Fitting an antibody to a histidine-rich, acidic patch on chorismate mutase

The target is chorismate mutase from Uabimicrobium amorphum, an enzyme of aromatic amino acid synthesis. The patch considered here poses a mixed chemical problem. Part of it is helix, offering histidines, a leucine and a glutamate; the rest is a loop of asparagine, aspartate, glycine and proline. A binder must answer negative charge, find partners for histidines that can be polar, aromatic or partly charged, and cover small nonpolar surfaces beside them. How should an antibody divide that work between its two chains?

Every structure described below, and every gain, loss or tie, is a computed estimate and not a laboratory measurement. Each candidate was compared with the parent sequence, meaning the best design so far, beginning with the starting antibody. Residues are numbered sequentially along each chain, not by an antibody numbering scheme.

Target sequence: MEPSKKMDRLESLRSQIEKVNGDILGLLNQRIALSLQIADIKKQQGVEFFDPAREKHMLDHLKEHNDGPLSAQMLEQIFREIFHVSRTCMQKKFE
Starting antibody, VH and VL: VH: EVQLVQSGAEVKKPGASVKVSCKASGYTFTDYRMSWVRQAPGQRLEWMGYINPLYGITKYNEKFTGRVTITRDTSASTAYMELSSLRSEDTAVYYCARVNGLYYNIFDHALAYWGQGTLVTVSS VL: DIQMTQSPSSLSASVGDRVTITCRASQDIYKLLNWYQQKPGKAPKLLLYYASKLQSGVPSRFSGSGSGTDYTLTISSLQPEDFATYFCQQTYKSPFTFGGGTKVEIK

Co-folded model of the target and the binder:
């Protein structure tokens, strides 16, 4: 394969990753928006935002149905950060 | 029209192996998990495992103690289930079944489409 | 393994009857429960998934409900073609276990 065609393949893959990044960003913001609606309900009910049993359930279900190539360990690392960021957003809404 | 067509009935002796095929048509083979389920006469259905045909990743019911192997040939749109070290208790109808939703839809993994079944009889 | 317990194991009913079948899981399965119908010599047929969602082509007389560990399949008005064995299955955690079945017979 010509060197310029290898560079074209690399650029194509990079462009595909950037498109995927946009989709991920959209989904993360949708998830945050839902979390903020949940925060409103929890605030009205006087319930704490952190629900470790629910977070464990969500994580266990994701791991159970994960067909890769993402490992269970990497999946857990990513979603724990998503959960943490979500809790931070919920708390900040009422500061 | 999703179709799953399985290989024919088998008669085996204890200690042998059996390999059942399941040819899929009418959909994109790599988009959906393929599961294997068996049913001994008069008994409940028993989930054996599945394959994600895109990546070749499998998950097994550990009851079979490593005796089951699920594989696929994506170019032939065909899944296979091999059960080794057969016992008389393995006499059953073996089904392949495709899940309802796309493999990444973690809420829709019910078994919507079934093969016709393959009777495997294990007798001495 | 998550144990799935169905009750009753069998029942007799007349055409037009309301039939209720229950399935209990040994732990919370978060509504990841499916219902199947099976007639003798035939592969199972999916009726409901995610506890209450009706599969395409399944008559609306079939409905499902439940959460946590307790789930119910209801046939609102039993028809002649509904004589079969019904199974639940959980798909929350592998192995994806089935219930023991409920045989519905004509009275």
């Amino acid at each position: 394969m010509e060197p310029s065609k290898k560079m074209d393949r690399l650029e194509s893959l990079r462009s595909q990753i950037e498109k995927v990044n946009g989709d991920i960003l959209g989904l993360l913001n949708q998830r945050i928006a839902l979390s903020l609606q949940i925060a409103d309900i929890k605030k009205q009910q006087g319930v704490e935002f952190f629900d470790p049993a629910r977070e464990k359930h969500m994580l266990d279900h994701l791991k159970e149905h994960n067909d890769g190539p993402l490992s269970a360990q990497m999946l857990e690392q990513i979603f724990r950060e998503i959960f943490h960021v979500s809790r931070t957003c919920m708390q900040k809404k009422f500061e | 029209e999703v179709q799953l067509v399985q290989s024919g009935a088998e008669v085996k002796k204890p200690g042998a192996s059996v390999k059942v095929s399941c040819k899929a048509s009418g959909y994109t083979f790599t988009d959906y998990r393929m599961s294997w389920v068996r049913q001994a006469p008069g008994q409940r259905l028993e989930w054996m495992g599945y394959i994600n045909p895109l990546y070749g990743i499998t998950k097994y019911n550990e009851k079979f103690t490593g005796r089951v192997t699920i594989t696929r040939d994506t170019s032939a749109s065909t899944a296979y289930m091999e059960l080794s070290s057969l016992r008389s208790e393995d006499t059953a109808v073996y089904y392949c079944a495709r899940v309802n939703g796309l493999y990444y839809n973690i809420f829709d993994h019910a078994l919507a489409y079934w093969g016709q079944g393959t009777l495997v009889t294990v007798s001495s | 393994d998550i144990q799935m317990t169905q009750s009753p194991s069998s029942l007799s009913a007349s055409v037009g009857d309301r039939v209720t079948i229950t399935c209990r899981a040994s732990q919370d399965i978060y509504k990841l429960l499916n219902w199947y119908q099976q007639k003798p010599g035939k592969a199972p047929k999916l009726l409901l998934y995610y506890a209450s969602k009706l599969q395409s082509g399944v008559p609306s007389r079939f409905s499902g409900s439940g959460s946590g560990t307790d789930y119910t399949l209801t046939i609102s008005s039993l028809q002649p073609e509904d004589f079969a064995t019904y199974f639940c299955q959980q798909t929350y955690k592998s192995p994806f276990t089935f219930g023991g079945g409920t045989k519905v017979e004509i009275k």

The first candidate carried R33I in CDR-H1 of VH and L32F in CDR-L1 of VL. It ranked far lower than the parent sequence, which was kept. In the parent, VH R33 made a salt bridge with target D67 and a hydrogen bond to the backbone of H65, while VL L32 lay against H61. The model could not place the new side chains reliably, so their contacts cannot be compared. A likely factor is that isoleucine has no charge with which to answer D67.

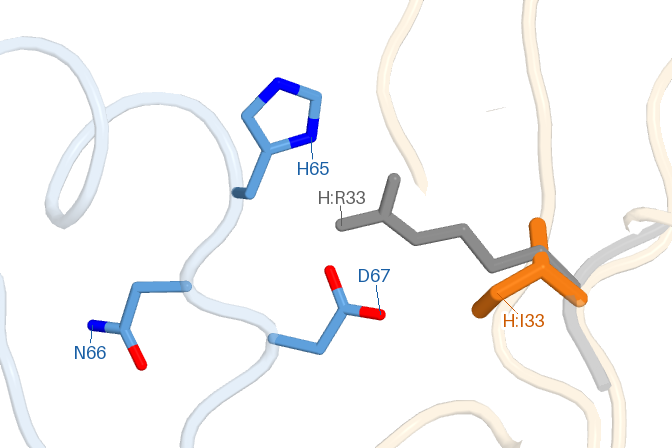
VH R33I laid onto the earlier design's pose near target H65, N66 and D67, with the old side chain gray, the new one orange and the target's residues blue. Only one of the repeated predictions is pictured each time, with dashes for its possible hydrogen bonds; some don't hold up in repeat predictions, and the text doesn't count them.

The next candidate combined Y55F in CDR-H2 and D108N in CDR-H3 of VH with L32E in CDR-L1 of VL. It ranked higher and became the new parent sequence. VH F55 still covered target G68 and P69, as the tyrosine had, and position 108 had no lasting contact before or after. VL E32 stayed against H61 and added a hydrogen bond to it. That polar pairing may have helped, but the three swaps were not separated.

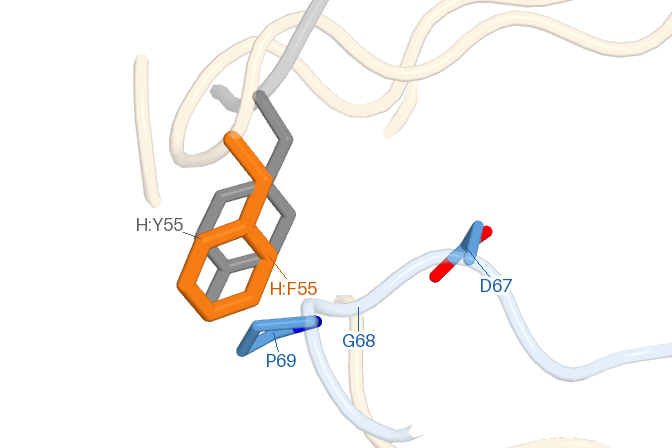
VH Y55F beside target D67, G68 and P69.

Then came H109N in CDR-H3 of VH with S94D in CDR-L3 of VL. This candidate was level with the parent sequence, so nothing was carried forward. VH N109 kept the hydrogen bond to target H65 that the histidine had made. VL D94 kept its backbone hydrogen bond to E64 but lost the one from its side chain, and it set a negative charge near another. VL K93 moved against E64, which perhaps offset some of that repulsion.

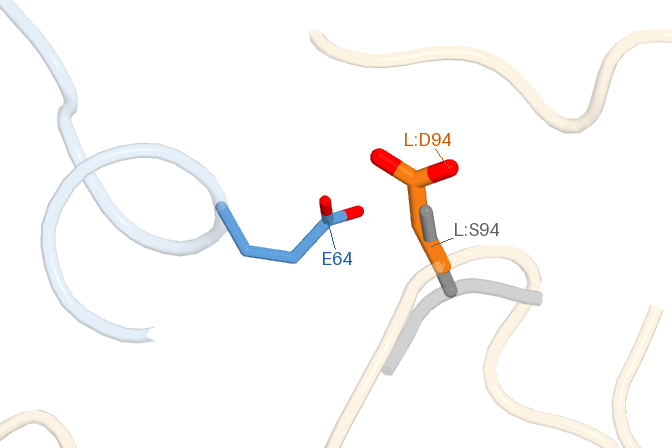
VL S94D beside target E64.

Another candidate paired F55S in CDR-H2 of VH with Y92I in CDR-L3 of VL. It ranked lower, and the parent sequence stood. VH S55 lost the phenylalanine's cover over target G68 and P69, leaving only a marginal approach to D67. VL I92 still rested on H57 and H61 but gave up hydrogen bonds to H57 and, through its backbone, to H65. VH I57 also lost touch with G68, although the backbone of VH I106 gained a hydrogen bond to H61. Serine is probably too small and polar to replace the aromatic ring, though Y92I may share the blame.

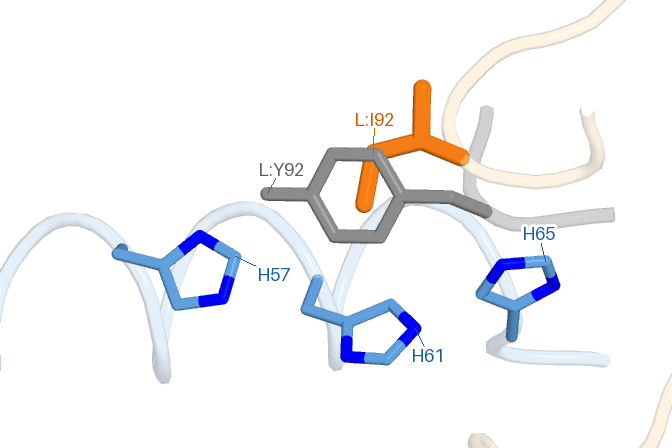
VL Y92I beside target H57, H61 and H65.

R33L in CDR-H1 and N52K in CDR-H2, both in VH, were tried together. The modelled interaction became far weaker, and the parent sequence was retained. There, R33 formed a salt bridge with target D67, while N52 lay against D67 and hydrogen-bonded to both its side chain and its backbone. The replacements had no dependable modelled position. Lysine brought a positive charge, but leucine removed one, and the exchange evidently did not preserve the predicted fit.

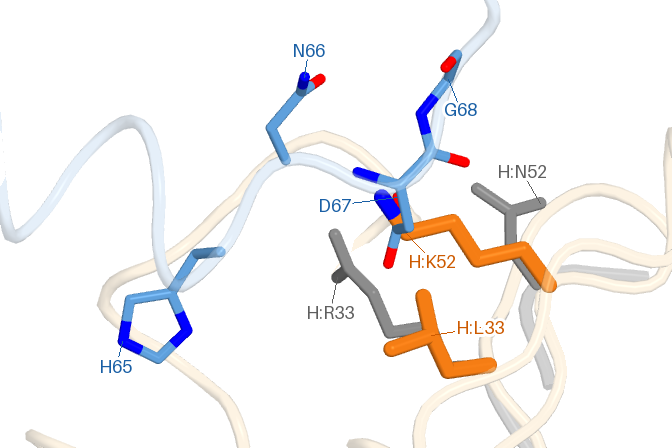
VH R33L and N52K laid onto the earlier design's pose near target H65, N66, D67 and G68.

The following candidate had two swaps in CDR-H2 of VH, Y50D and I57H. It ranked far lower and was set aside. In the parent sequence, Y50 hydrogen-bonded to target D67 and lay against it, while I57 touched D67 and G68. Again the variant's pose was too uncertain to read contacts from. Placing an aspartate where the tyrosine had met D67 would be expected to bring repulsion between like charges.

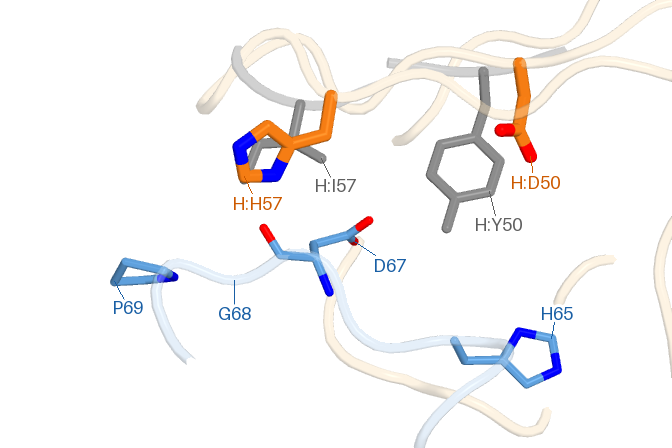
VH Y50D and I57H near target H65, D67, G68 and P69.

Y50S and F55L in CDR-H2 of VH were next joined with Y92R in CDR-L3 of VL. This candidate ranked lower than the parent sequence, which remained in place. VH S50 made no lasting contact, and VH L55 covered target P69 but no longer G68. VL R92 hydrogen-bonded to H61, rested on it and kept the backbone bond to H65, yet lost H57. Hydrogen bonds from VH N52 to D67 and VL S94 to E64 also disappeared, while VL K93 gained contact with E64. The small serine could not span the space tyrosine had filled, a plausible part of the loss.

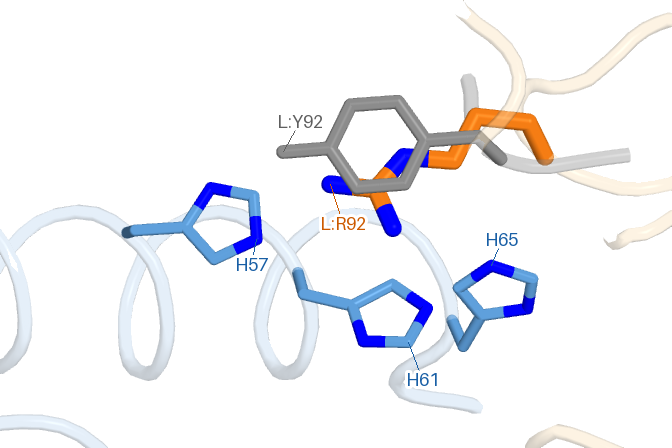
VL Y92R beside target H57, H61 and H65.

A candidate with two VL swaps, K53T in CDR-L2 and S94K in CDR-L3, followed. It ranked higher and replaced the parent sequence. Position 53 had no lasting contact in either version. K94 kept the backbone hydrogen bond to target E64, and its side chain added a salt bridge with E64 and a hydrogen bond to that residue's backbone. VH K59 lost its own hydrogen bond to the E64 backbone. Opposite charges at position 94 offer a reasonable explanation for the gain, although K53T came along too.

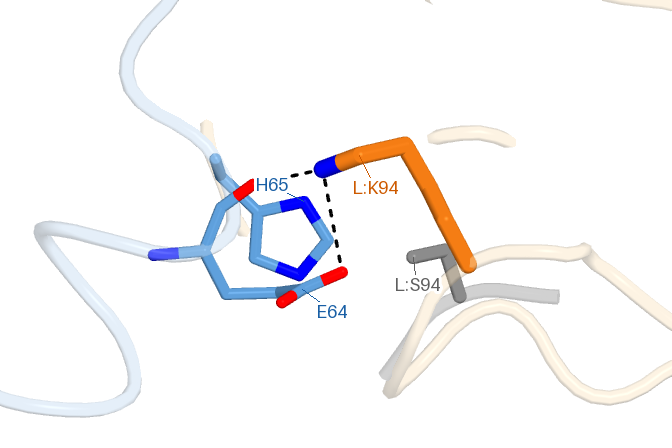
VL S94K beside target E64 and H65.

On this new parent sequence, F55L in CDR-H2 and Y103V in CDR-H3 of VH were combined. The modelled interaction weakened, so neither swap was kept. L55 only grazed target D67, G68 and P69, where the phenylalanine had lain firmly on G68 and P69. V103 came marginally near D67, whereas Y103 had made no lasting contact. Leucine is greasy too, but it lacks the flat aromatic ring, which may matter over glycine and proline.

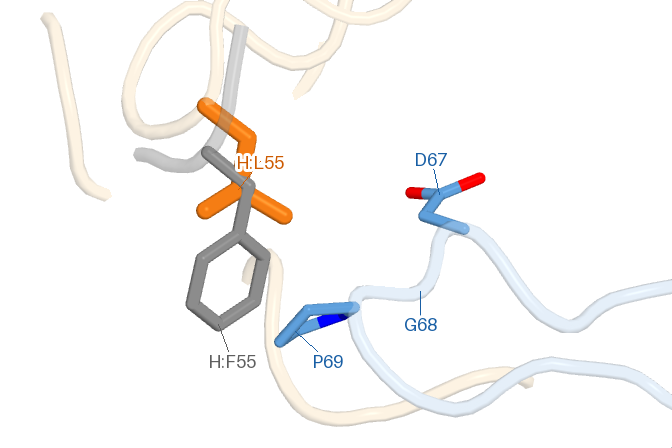
VH F55L beside target D67, G68 and P69.

Two more VH swaps, N52R in CDR-H2 and I106N in CDR-H3, made up the next candidate. It ranked far lower, leaving the parent sequence unchanged. R52 formed a salt bridge with target D67, yet N106 lost the isoleucine's contact with H61 and L62, keeping H65 and adding a backbone hydrogen bond there. VH F55 came away from G68 and P69, and VL E32 lost its hydrogen bond to H61. One new salt bridge apparently did not make up for this wider disruption.

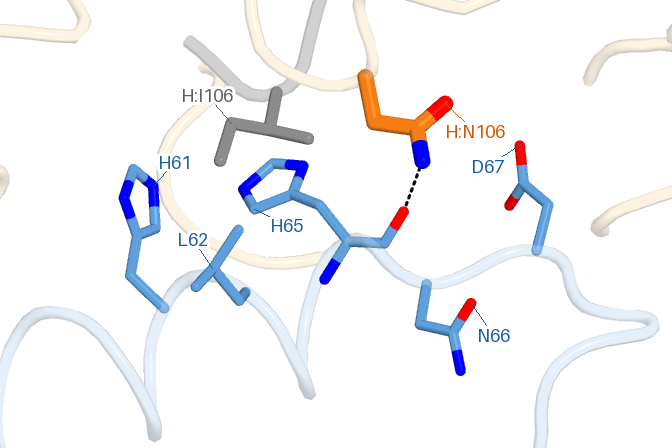
VH I106N near target H61, L62, H65, N66 and D67.

T58A in CDR-H2 and V99P in CDR-H3 of VH were then introduced together. The candidate ranked higher and became the parent sequence. Neither position had a lasting contact with the target before or after, and the one recorded change was a loss: VH I106 no longer touched L62. The contacts therefore do not explain the gain, nor show which swap mattered.

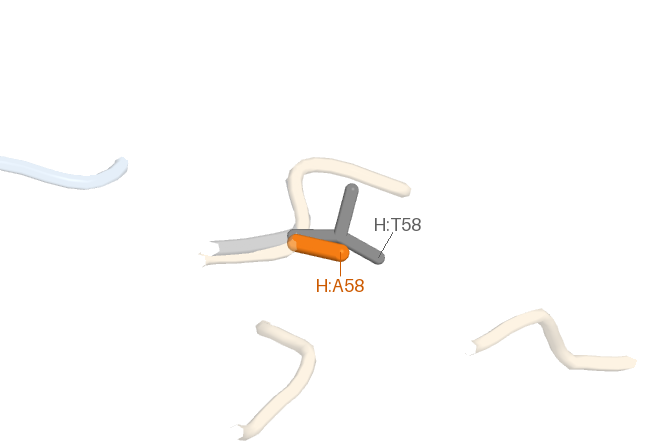
VH T58A, with no target residue close enough to be drawn.

Next, N52Y in CDR-H2 of VH was combined with Y92N in CDR-L3 of VL. It ranked far lower, and the parent sequence was kept. VH Y52 merely skimmed target D67, losing the asparagine's hydrogen bond. VL N92 kept the backbone bond to H65 but lost all side-chain contact with H57 and H61. VH I106 gained H61 and L62, while VH R33 lost the H65 backbone, F55 lost G68 and F107 lost L62. The shorter, nonaromatic asparagine probably left the histidines poorly covered.

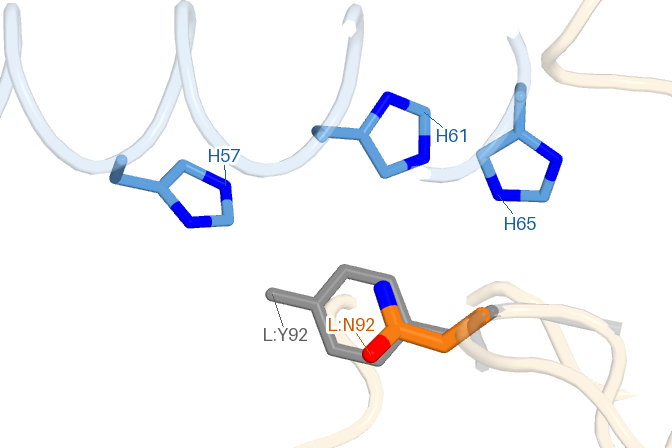
VL Y92N beside target H57, H61 and H65.

R33M in CDR-H1 and F107L in CDR-H3, both in VH, formed another candidate. The predicted interaction was far weaker, so the parent sequence stayed. M33 touched target D67 but could form neither the salt bridge nor the hydrogen bond of arginine. L107 just reached H61, losing L62 and H65. K59 took up a salt bridge with D67 and a hydrogen bond to the N66 backbone, and I106 met H61, but N52 lost D67. Moving a positive charge to K59 seemingly did not compensate for losing R33.

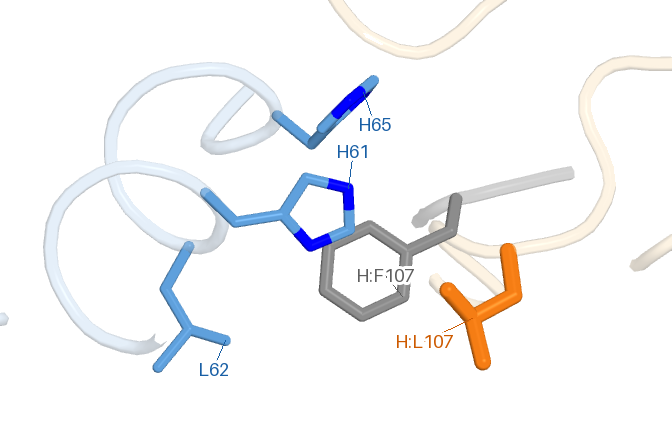
VH F107L beside target H61, L62 and H65.

A triple candidate carried R33H in CDR-H1 and F107T in CDR-H3 of VH, plus E32H in CDR-L1 of VL. It ranked far lower and was not carried forward. VH H33 kept only a hydrogen bond to target D67, T107 made no lasting contact, and VL H32 lay against H61 without the glutamate's hydrogen bond. VH I106 gained H61 and L62, but F55 lost G68, VL Y92 lost its bond to H57, and K94 lost its salt bridge with E64. Histidine is less dependably charged than arginine, which may be one reason among several.

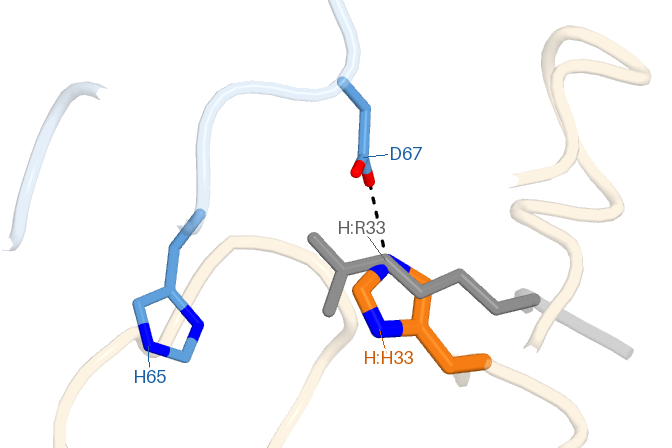
VH R33H beside target H65 and D67.

F107L in CDR-H3 of VH was tried again, now with Y92I in CDR-L3 of VL. This candidate ranked lower, and the parent sequence held. VH L107 again scarcely met target H61, and VL I92 kept H61 but lost H57 and the hydrogen bonds. VH I106 gained H61 and L62, and H109 settled against H65, while I57 and K59 drew away from D67. Replacing two aromatic residues with aliphatic ones likely cost cover over the histidines.

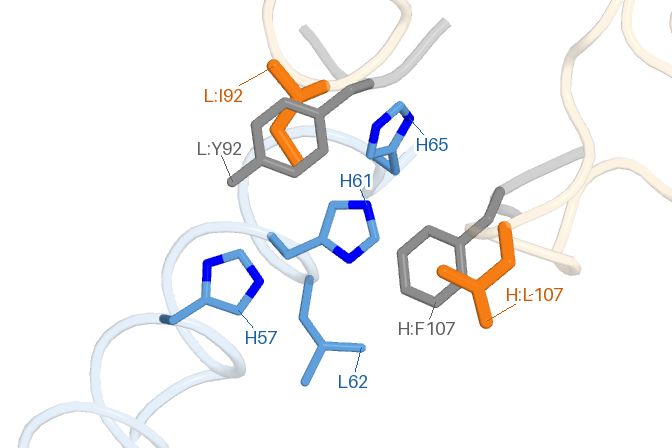
VH F107L and VL Y92I near target H57, H61, L62 and H65.

A further candidate joined R33Y in CDR-H1 and I106L in CDR-H3 of VH with E32R in CDR-L1 of VL. It ranked far lower than the parent sequence, which was retained. The parent had R33 bound to target D67 and the H65 backbone, I106 against H65, and VL E32 hydrogen-bonded to H61. No reliable placement emerged for the replacements. Tyrosine can form hydrogen bonds but not arginine's salt bridge, a probable contributor.

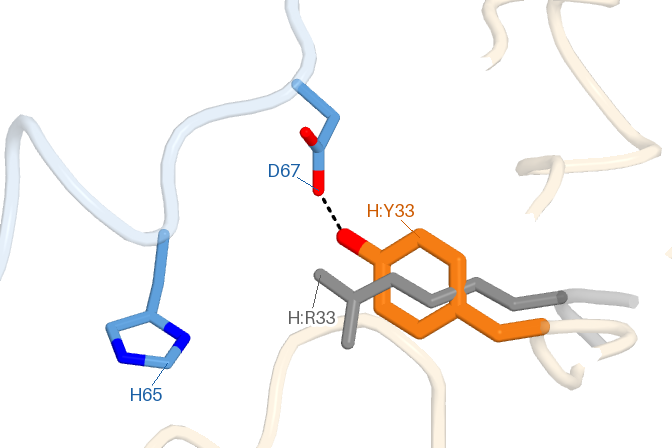
VH R33Y beside target H65 and D67.

The best design overall was therefore the candidate that added T58A and V99P. It differs from the starting antibody by Y55F, T58A, V99P and D108N in VH and L32E, K53T and S94K in VL, and it ranked far higher than that antibody.

Final antibody, VH and VL: VH: EVQLVQSGAEVKKPGASVKVSCKASGYTFTDYRMSWVRQAPGQRLEWMGYINPLFGIAKYNEKFTGRVTITRDTSASTAYMELSSLRSEDTAVYYCARPNGLYYNIFNHALAYWGQGTLVTVSS VL: DIQMTQSPSSLSASVGDRVTITCRASQDIYKELNWYQQKPGKAPKLLLYYASTLQSGVPSRFSGSGSGTDYTLTISSLQPEDFATYFCQQTYKKPFTFGGGTKVEIK

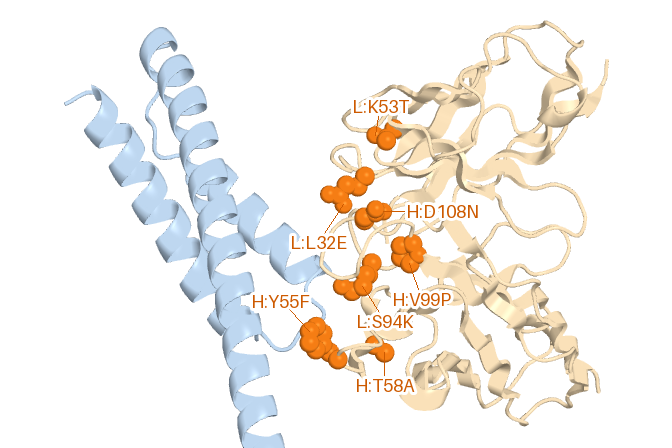
The whole final complex, with the target pale blue, the binder pale orange and the side chains that differ from the start shown as orange spheres.

The predictions favor a binder that meets this target's charges with opposite ones and covers its histidines and loop with aromatic side chains. No swap was tested alone, so these lessons rest on patterns. Arginine at VH 33, facing D67 and the H65 backbone, is the clearest: isoleucine, leucine, methionine, histidine and tyrosine all came with large predicted losses. At VH 52, asparagine is favored beside D67; lysine, arginine and tyrosine all accompanied large losses, so extra positive charge is not automatically useful. Tyrosine at VH 50 is preferred to aspartate or serine.

Over G68 and P69, VH 55 seems to want an aromatic ring, not serine or leucine. Phenylalanine at VH 107 and tyrosine at VL 92 look well suited to the histidine face, while isoleucine at VH 106 has weaker support. In VL, lysine at 94 suits E64, where aspartate brought no gain, and glutamate at 32 suits H61. What to avoid is an acid facing D67, or a small or polar residue where a ring provides cover. The benefit seen with T58A and V99P remains unexplained, a reminder that visible contacts do not account for every predicted gain.